Substitutions in a minibinder against a SUF system NifU family Fe-S cluster assembly protein

Target sequence: MSLDRLYQLTILEYNKRDDLRGEIEDATDVERGHNPSCGDDLSVVLKVVGDKIENASFLGNGCAISTASAAMLVELIKGKSISEAKEIINVFFKVMKGEEVENSDILGEAMLLEVTKDMPARIKCSTLAWHSLKVILEKY

Starting binder: SQEEANRQALLVIKVFRHKFIRDLRERGMSAGAAEREADRVIEAERRAAERAGGGLPEFAERLIPYLEAFQRQ

This is the structural model for those sequences.
Amino acid sequence: MSLDRLYQLTILEYNKRDDLRGEIEDATDVERGHNPSCGDDLSVVLKVVGDKIENASFLGNGCAISTASAAMLVELIKGKSISEAKEIINVFFKVMKGEEVENSDILGEAMLLEVTKDMPARIKCSTLAWHSLKVILEKY
Amino acid sequence: SQEEANRQALLVIKVFRHKFIRDLRERGMSAGAAEREADRVIEAERRAAERAGGGLPEFAERLIPYLEAFQRQ
């Protein structure tokens, strides 16, 4: 009951976060994610200076779930080190696989995306931006 | 099941703290003050649920109106 309400509230909130969208001047990394099943076409955009993600945003269009997930992701990693972002990605995918993880709190509000783990169509939407970030981070 | 209901309630409580702190900070509260206020609310509602004979699901339900009240402004 309360989990469903919180999930729906949070998806709606993050879909309205236009401040998390946009181009980044002198962006160092752009990685497109595309999901033909739901038509999502989103890009994660970073500005990395040294070992720090100074700025992060997303571009493109997706369903409500993939948009909210991308927004949560870029908000979460802004200001983090590459090392911290790699740990966040690792914890996220463990949670989405159904693994118990003691430090899942580092995901913040993105912990809610766990509700999609048993929904084959929705999990693709909720993980799209996180796959794009994983590809970017492999370069560092 | 009761185990699943408790697991979902714990997830709600954890996410509530993150969201409520963010909401308070967006209204101008400092990080430290927002954290103290969130912990105060969580503890007060935990005790209230316990006094009413409720468990984790009832505790989690008591927190949702705090987020909905924020949305009305």

All structures and binding effects described here came from a prediction model, and none from the bench.

1. The first mutant, p.Glu61Asp with p.Glu68Asp, likely favored complex formation. Both substitutions shortened acids on the binder's third helix. Asp61 kept a hydrogen bond to target Ser2 but lost the salt bridge to Arg5, and Asp68 made no steady contact. Meanwhile, binder Ile64 moved from target Ser2 to Leu6, and binder Phe70 settled against Arg5 and Leu9, so better packing may explain the gain. This mutant became the baseline.

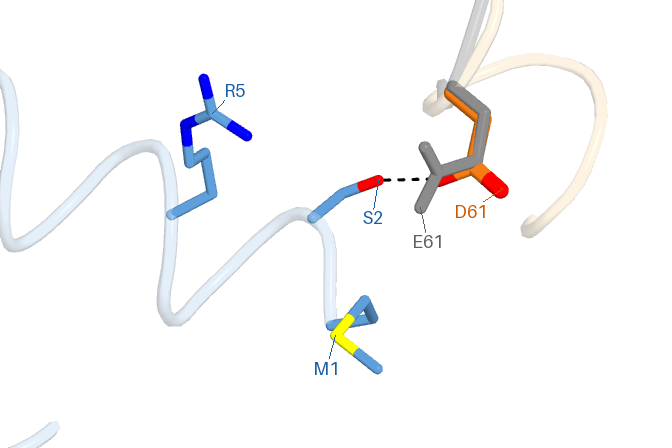
The p.Glu61Asp substitution beside target Met1, Ser2 and Arg5, with the old side chain gray, the new one orange and target residues blue. Only one of the repeated predictions is pictured each time, with dashes for its possible hydrogen bonds; the discussion ignores those that don't recur across predictions.

2. Together, p.Arg7Tyr, p.Ile64Val and p.Leu67Met were expected to lower affinity. On the binder's first helix, Tyr7 replaced a salt bridge to target Glu114 with a hydrogen bond and packing. On the third, Val64 met target Ser2 and Arg5, while Met67 took over at Leu6. Binder Phe70 lost its contacts. The missing charge pair may have mattered, but no single cause could be isolated.

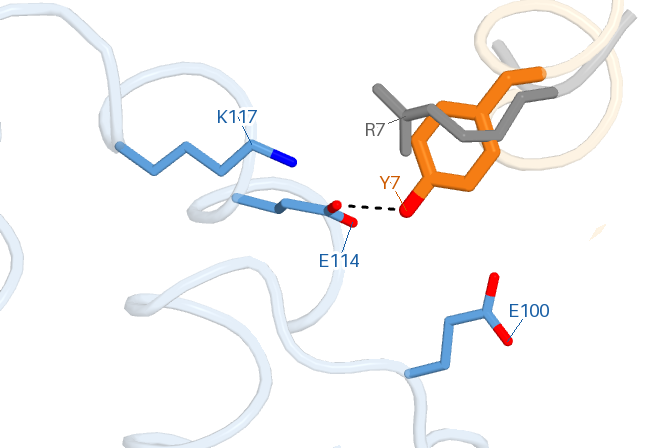
The p.Arg7Tyr substitution with target Glu100, Glu114 and Lys117.

3. The p.Arg22Asn and p.Phe70Gln mutant looked like a worse binder than the baseline in the model. Binder Arg22, on the first helix, had formed salt bridges with target Glu13 and Glu109 and a hydrogen bond with Tyr14. Short, neutral asparagine managed only a hydrogen bond to Glu109, suggesting that this acidic patch rewarded reach and positive charge. Gln70 also gave up the ring's packing against target Arg5 and Leu9.

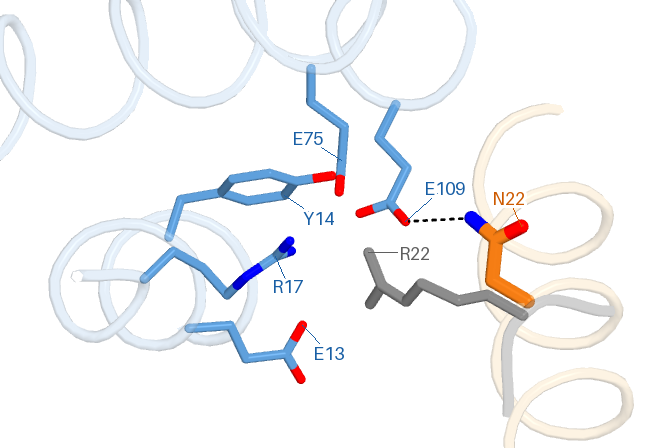
The p.Arg22Asn substitution with target Glu13, Tyr14, Arg17, Glu75 and Glu109.

4. Next came p.Gln8Arg with p.Ala69Arg, and the predicted verdict was a loss. Binder Arg8 still lay against target Leu3 and added a salt bridge to Asp4. Binder Ala69 had only grazed target Leu9 and Glu13, and arginine there found no steady partner. The contacts did not readily explain the loss.

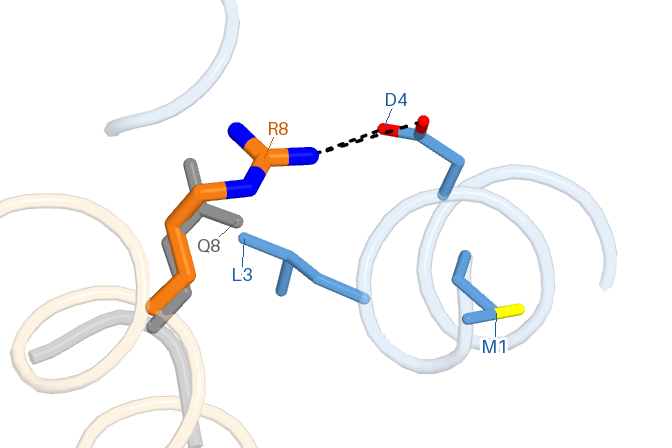
The p.Gln8Arg substitution with target Met1, Leu3 and Asp4.

5. Combining p.Lys19Arg with p.Asp61Asn was likely a setback. Binder Arg19 preserved lysine's salt bridges to target Glu13 and Glu109 and its hydrogen bond to Thr10, though not its packing there. Asn61 still bonded to target Ser2. However, binder Val12 and Ile64 lost target Leu6, and binder Arg22 lost Tyr14. Perhaps the bulkier arginine disturbed its neighbors even while conserving charge.

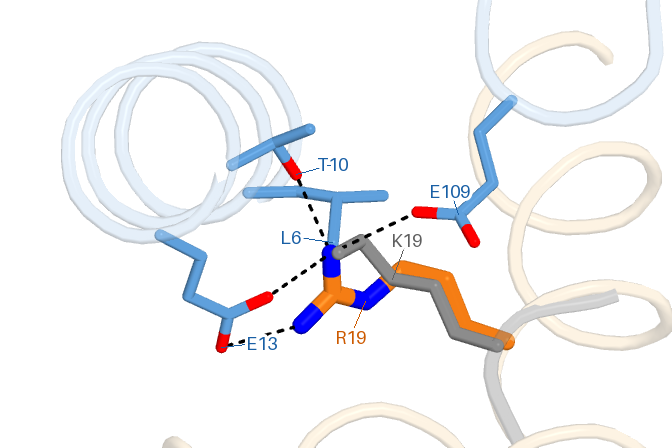
The p.Lys19Arg substitution with target Leu6, Thr10, Glu13 and Glu109.

6. The pair p.His18Gln and p.Ala60Gly likely disfavored complex formation. Binder Gln18 stayed against Gly108 in a target loop but lacked histidine's hydrogen bond to Asp105, which paired with binder Lys14 instead. Position 60 merely brushed target Ser2 either way. The lost bond could have been responsible, as could glycine's tendency to loosen a helix.

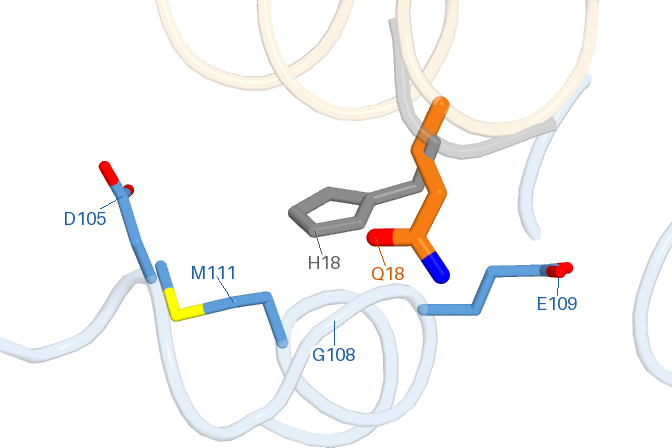
The p.His18Gln substitution with target Asp105, Gly108, Glu109 and Met111.

7. Introducing p.Val12Gln and p.His18Tyr was expected to lower affinity sharply. Binder Val12 had nestled among target Ser2, Leu3 and Leu6. Glutamine hydrogen-bonded to the Leu3 backbone but left Leu6. Tyr18 bonded to the backbone of target Asp105 instead of its side chain and reached Met111, while binder Arg22 lost target Tyr14. A polar group among leucines and a larger ring at the loop were both plausible costs.

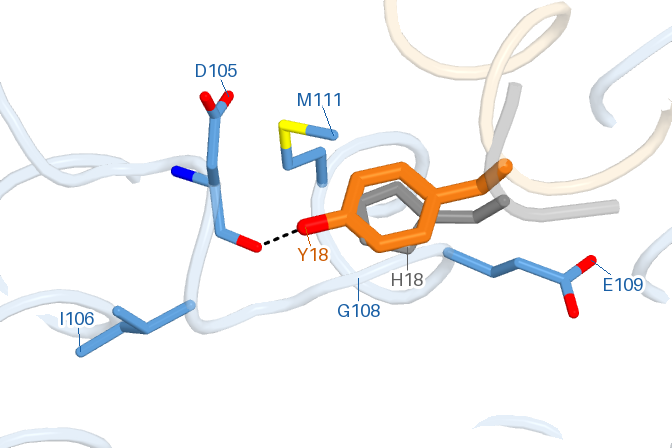
The p.His18Tyr substitution with target Asp105, Ile106, Gly108, Glu109 and Met111.

8. With p.Arg7Met and p.Phe70Leu, the modelled binder looked far worse than the baseline. Uncharged Met7 could not replace the salt bridge to target Glu114, and the smaller Leu70 no longer held target Arg5 or Leu9. Neither found another steady contact, and binder Ile64 left target Leu6. Losing attachments on both helices at once may explain the size of the drop.

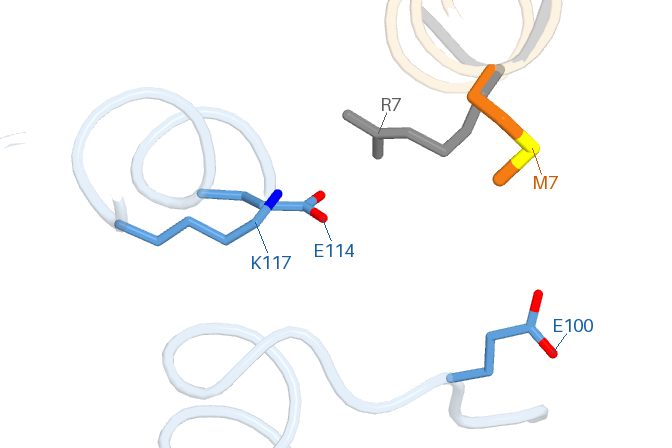
The p.Arg7Met substitution with target Glu100, Glu114 and Lys117.

9. For p.Val12Ser, p.Ala69Lys and p.Phe70Gln, the computed verdict was a loss. Binder Ser12 only skimmed target Ser2, Leu3 and Leu6, where valine had fitted closely, and neither Lys69 nor Gln70 engaged the target steadily. Serine was probably too small and polar for the leucine patch, though the lost Phe70 packing could also have contributed.

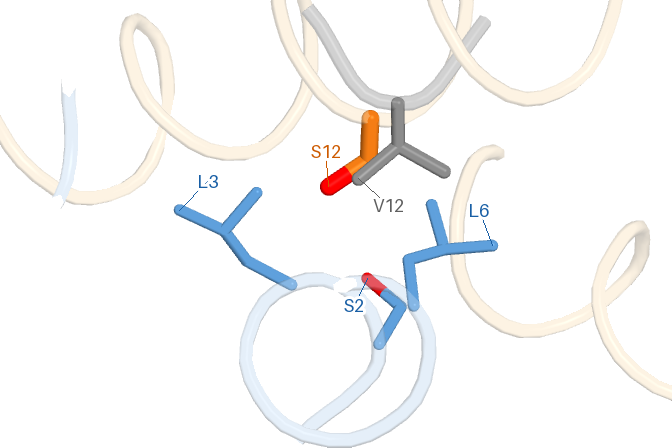
The p.Val12Ser substitution with target Ser2, Leu3 and Leu6.

10. The combination of p.Lys14Arg, p.Lys19His and p.Arg22Phe was likely a major setback. The model could not place this binder with confidence, so its new contacts were unknown. In the baseline, binder Lys14 had rested on target Met111, while Lys19 and Arg22 both paired with target Glu13 and Glu109. Histidine is mostly neutral and phenylalanine nonpolar, so those acids presumably lost their partners.

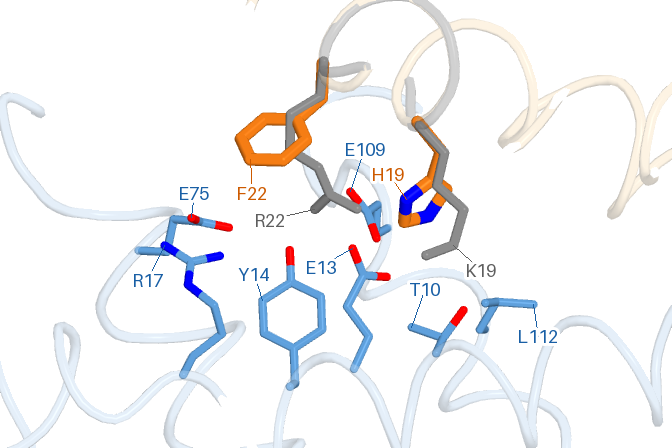
The p.Lys19His and p.Arg22Phe substitutions, laid onto the baseline pose, with target Thr10, Glu13, Tyr14, Arg17, Glu75, Glu109 and Leu112.

11. The pair p.Asp61Glu and p.Ile64Leu likely left complex formation about unaffected. The longer Glu61 regained the salt bridge to target Arg5 and kept the hydrogen bond to Ser2, while Leu64 shifted from target Leu6 to Ser2. A recovered charge pair may have offset lost hydrophobic contact, or neither mattered much. The baseline stayed as it was.

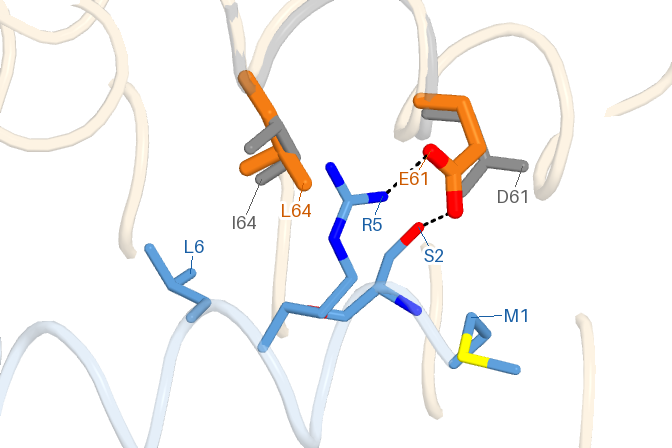
The p.Ile64Leu and p.Asp61Glu substitutions with target Met1, Ser2, Arg5 and Leu6.

12. Placing p.Val12Phe and p.Lys14Pro in the binder was expected to lower affinity greatly. Phe12 touched the same target residues as valine, Ser2, Leu3 and Leu6, whereas Pro14 lost lysine's contact with target Met111. Proline lacks the backbone hydrogen that a helix needs and may have distorted the first helix. Crowding by the ring was also possible, since contacts along the binder's third helix rearranged.

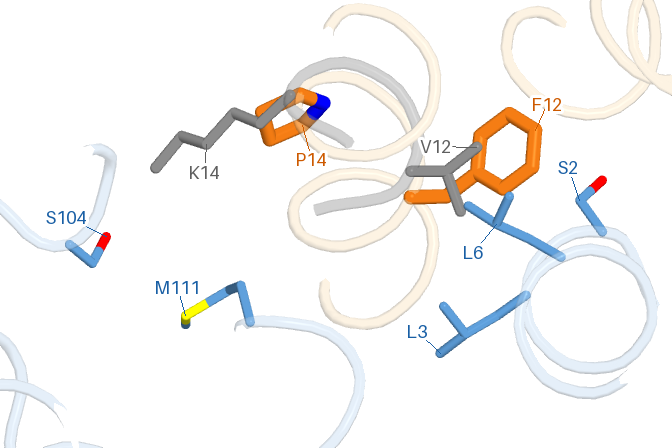
The p.Val12Phe and p.Lys14Pro substitutions with target Ser2, Leu3, Leu6, Ser104 and Met111.

13. The p.Arg7Gly, p.Lys19Ile and p.Arg22Leu mutant looked, by prediction, like a much worse binder than the baseline. No reliable bound arrangement emerged. These substitutions removed the positive partners of target Glu114, Glu13 and Glu109. As in the tenth mutant, positions 19 and 22 lost their charges together, which suggested that nonpolar side chains were a poor match for that acidic patch.

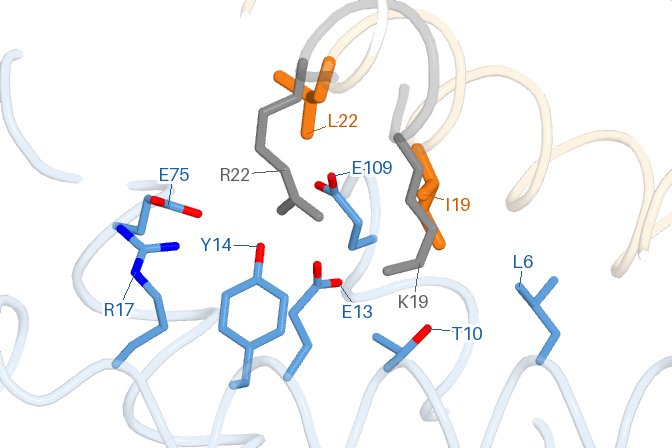
The p.Lys19Ile and p.Arg22Leu substitutions with target Leu6, Thr10, Glu13, Tyr14, Arg17, Glu75 and Glu109.

14. For p.Asp23Leu, p.Phe59Gln and p.Asp68Glu, the predicted verdict was a gain. None of these binder positions had made a steady contact in the baseline. Now the restored Glu68 formed a salt bridge with target Arg5 and lay against Leu9, the two residues that binder Phe70 released. Leu23 grazed target Glu13, and Gln59 stayed out of contact. Binder Arg22 also gained a salt bridge to target Glu75. Glutamate's longer reach and the removal of an acid near Glu13 may both have helped. All three substitutions entered the new baseline, alongside Asp61.

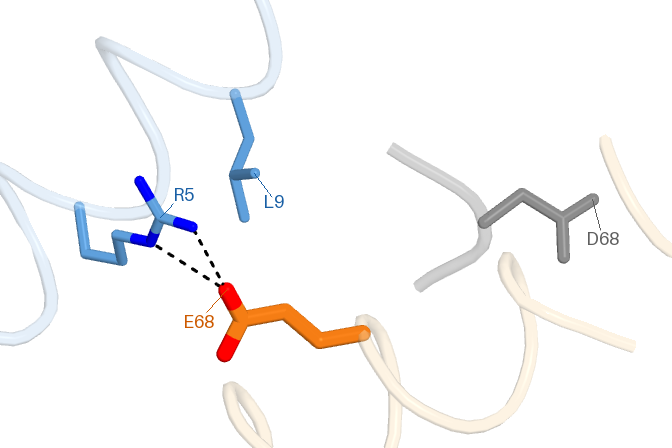
The p.Asp68Glu substitution with target Arg5 and Leu9, the old binder laid onto the new pose.

15. Combining p.Arg7Glu, p.Leu23Asp and p.Glu26Gln was likely a setback. Glu7 lost the salt bridge to target Glu114, Asp23 lost the light touch on target Glu13, and binder Arg22 let go of target Glu75. Gln26 removed a like-charge encounter with Glu75, but any relief was apparently outweighed by placing acids near the other two target glutamates.

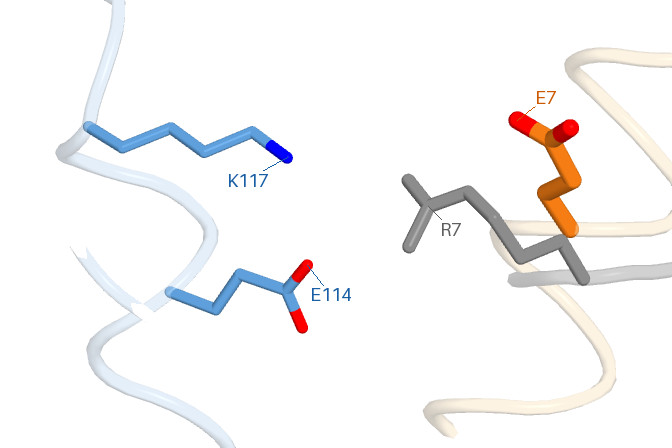
The p.Arg7Glu substitution with target Glu114 and Lys117.

16. Together, p.Arg7Lys, p.Leu11Phe and p.Asp61Trp likely left complex formation about unchanged. Lys7, although positive, did not hold target Glu114. Phe11 kept target Leu3 and Met111 and exchanged Glu114 for Leu112. Trp61 traded its predecessor's hydrogen bond for packing against target Met1, Ser2 and Arg5. Added aromatic contact and new salt bridges, from binder Lys14 to target Asp105 and binder Glu26 to target Arg17, may have balanced the losses. The baseline was retained.

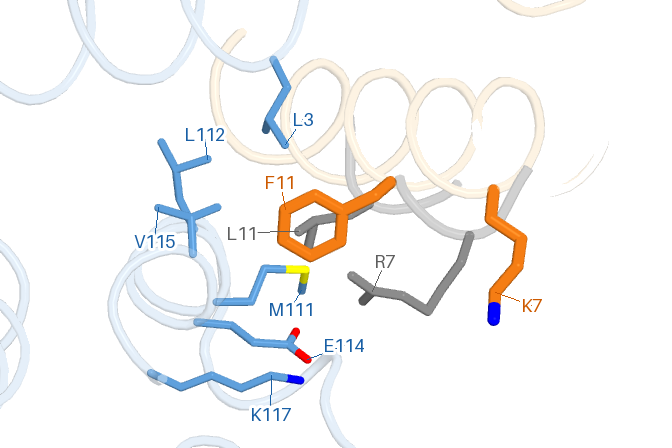
The p.Leu11Phe and p.Arg7Lys substitutions with target Leu3, Met111, Leu112, Glu114, Val115 and Lys117.

The best design was the fourteenth mutant, which differed from the start by p.Asp23Leu, p.Phe59Gln and p.Glu61Asp. It was predicted to bind far better than the start, with a confidently modelled interface.

Final binder: SQEEANRQALLVIKVFRHKFIRLLRERGMSAGAAEREADRVIEAERRAAERAGGGLPEQADRLIPYLEAFQRQ

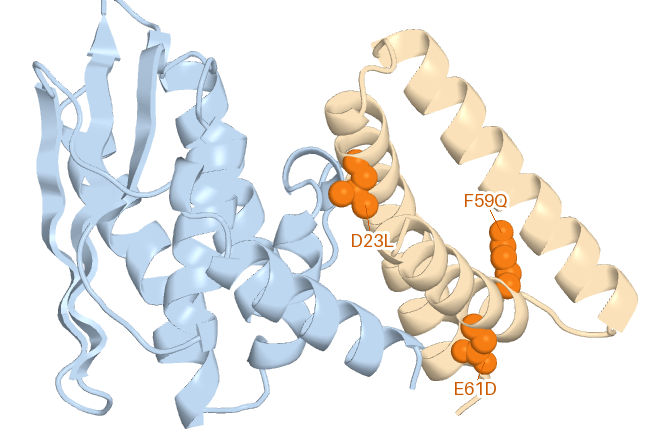
The whole final complex, with the target pale blue, the binder pale orange and side chains that differ from the start as orange spheres.

Because substitutions always came in groups, the lessons for individual positions remained inferences. The predictions favored a first helix with hydrophobic Leu11, Val12 and Val15 covering target Leu3, Leu6, Met111 and Leu112. They also favored long, positive side chains, with binder Lys19 and Arg22 facing target Glu13 and Glu109, and binder Arg7 facing Glu114, though Arg7 could be lost when other contacts were added. Binder His18 suited target Asp105 and Gly108. On the third helix, the preferred arrangement put a hydrogen-bonding Asp61 at target Ser2, Ile64 against Leu6, and Glu68 across Arg5 and Leu9.

The predictions argued against polar or bulky residues at binder position 12, proline within the first helix, and acids at positions 7 and 23. Above all, they argued against removing the positive charges at binder positions 19 and 22 together.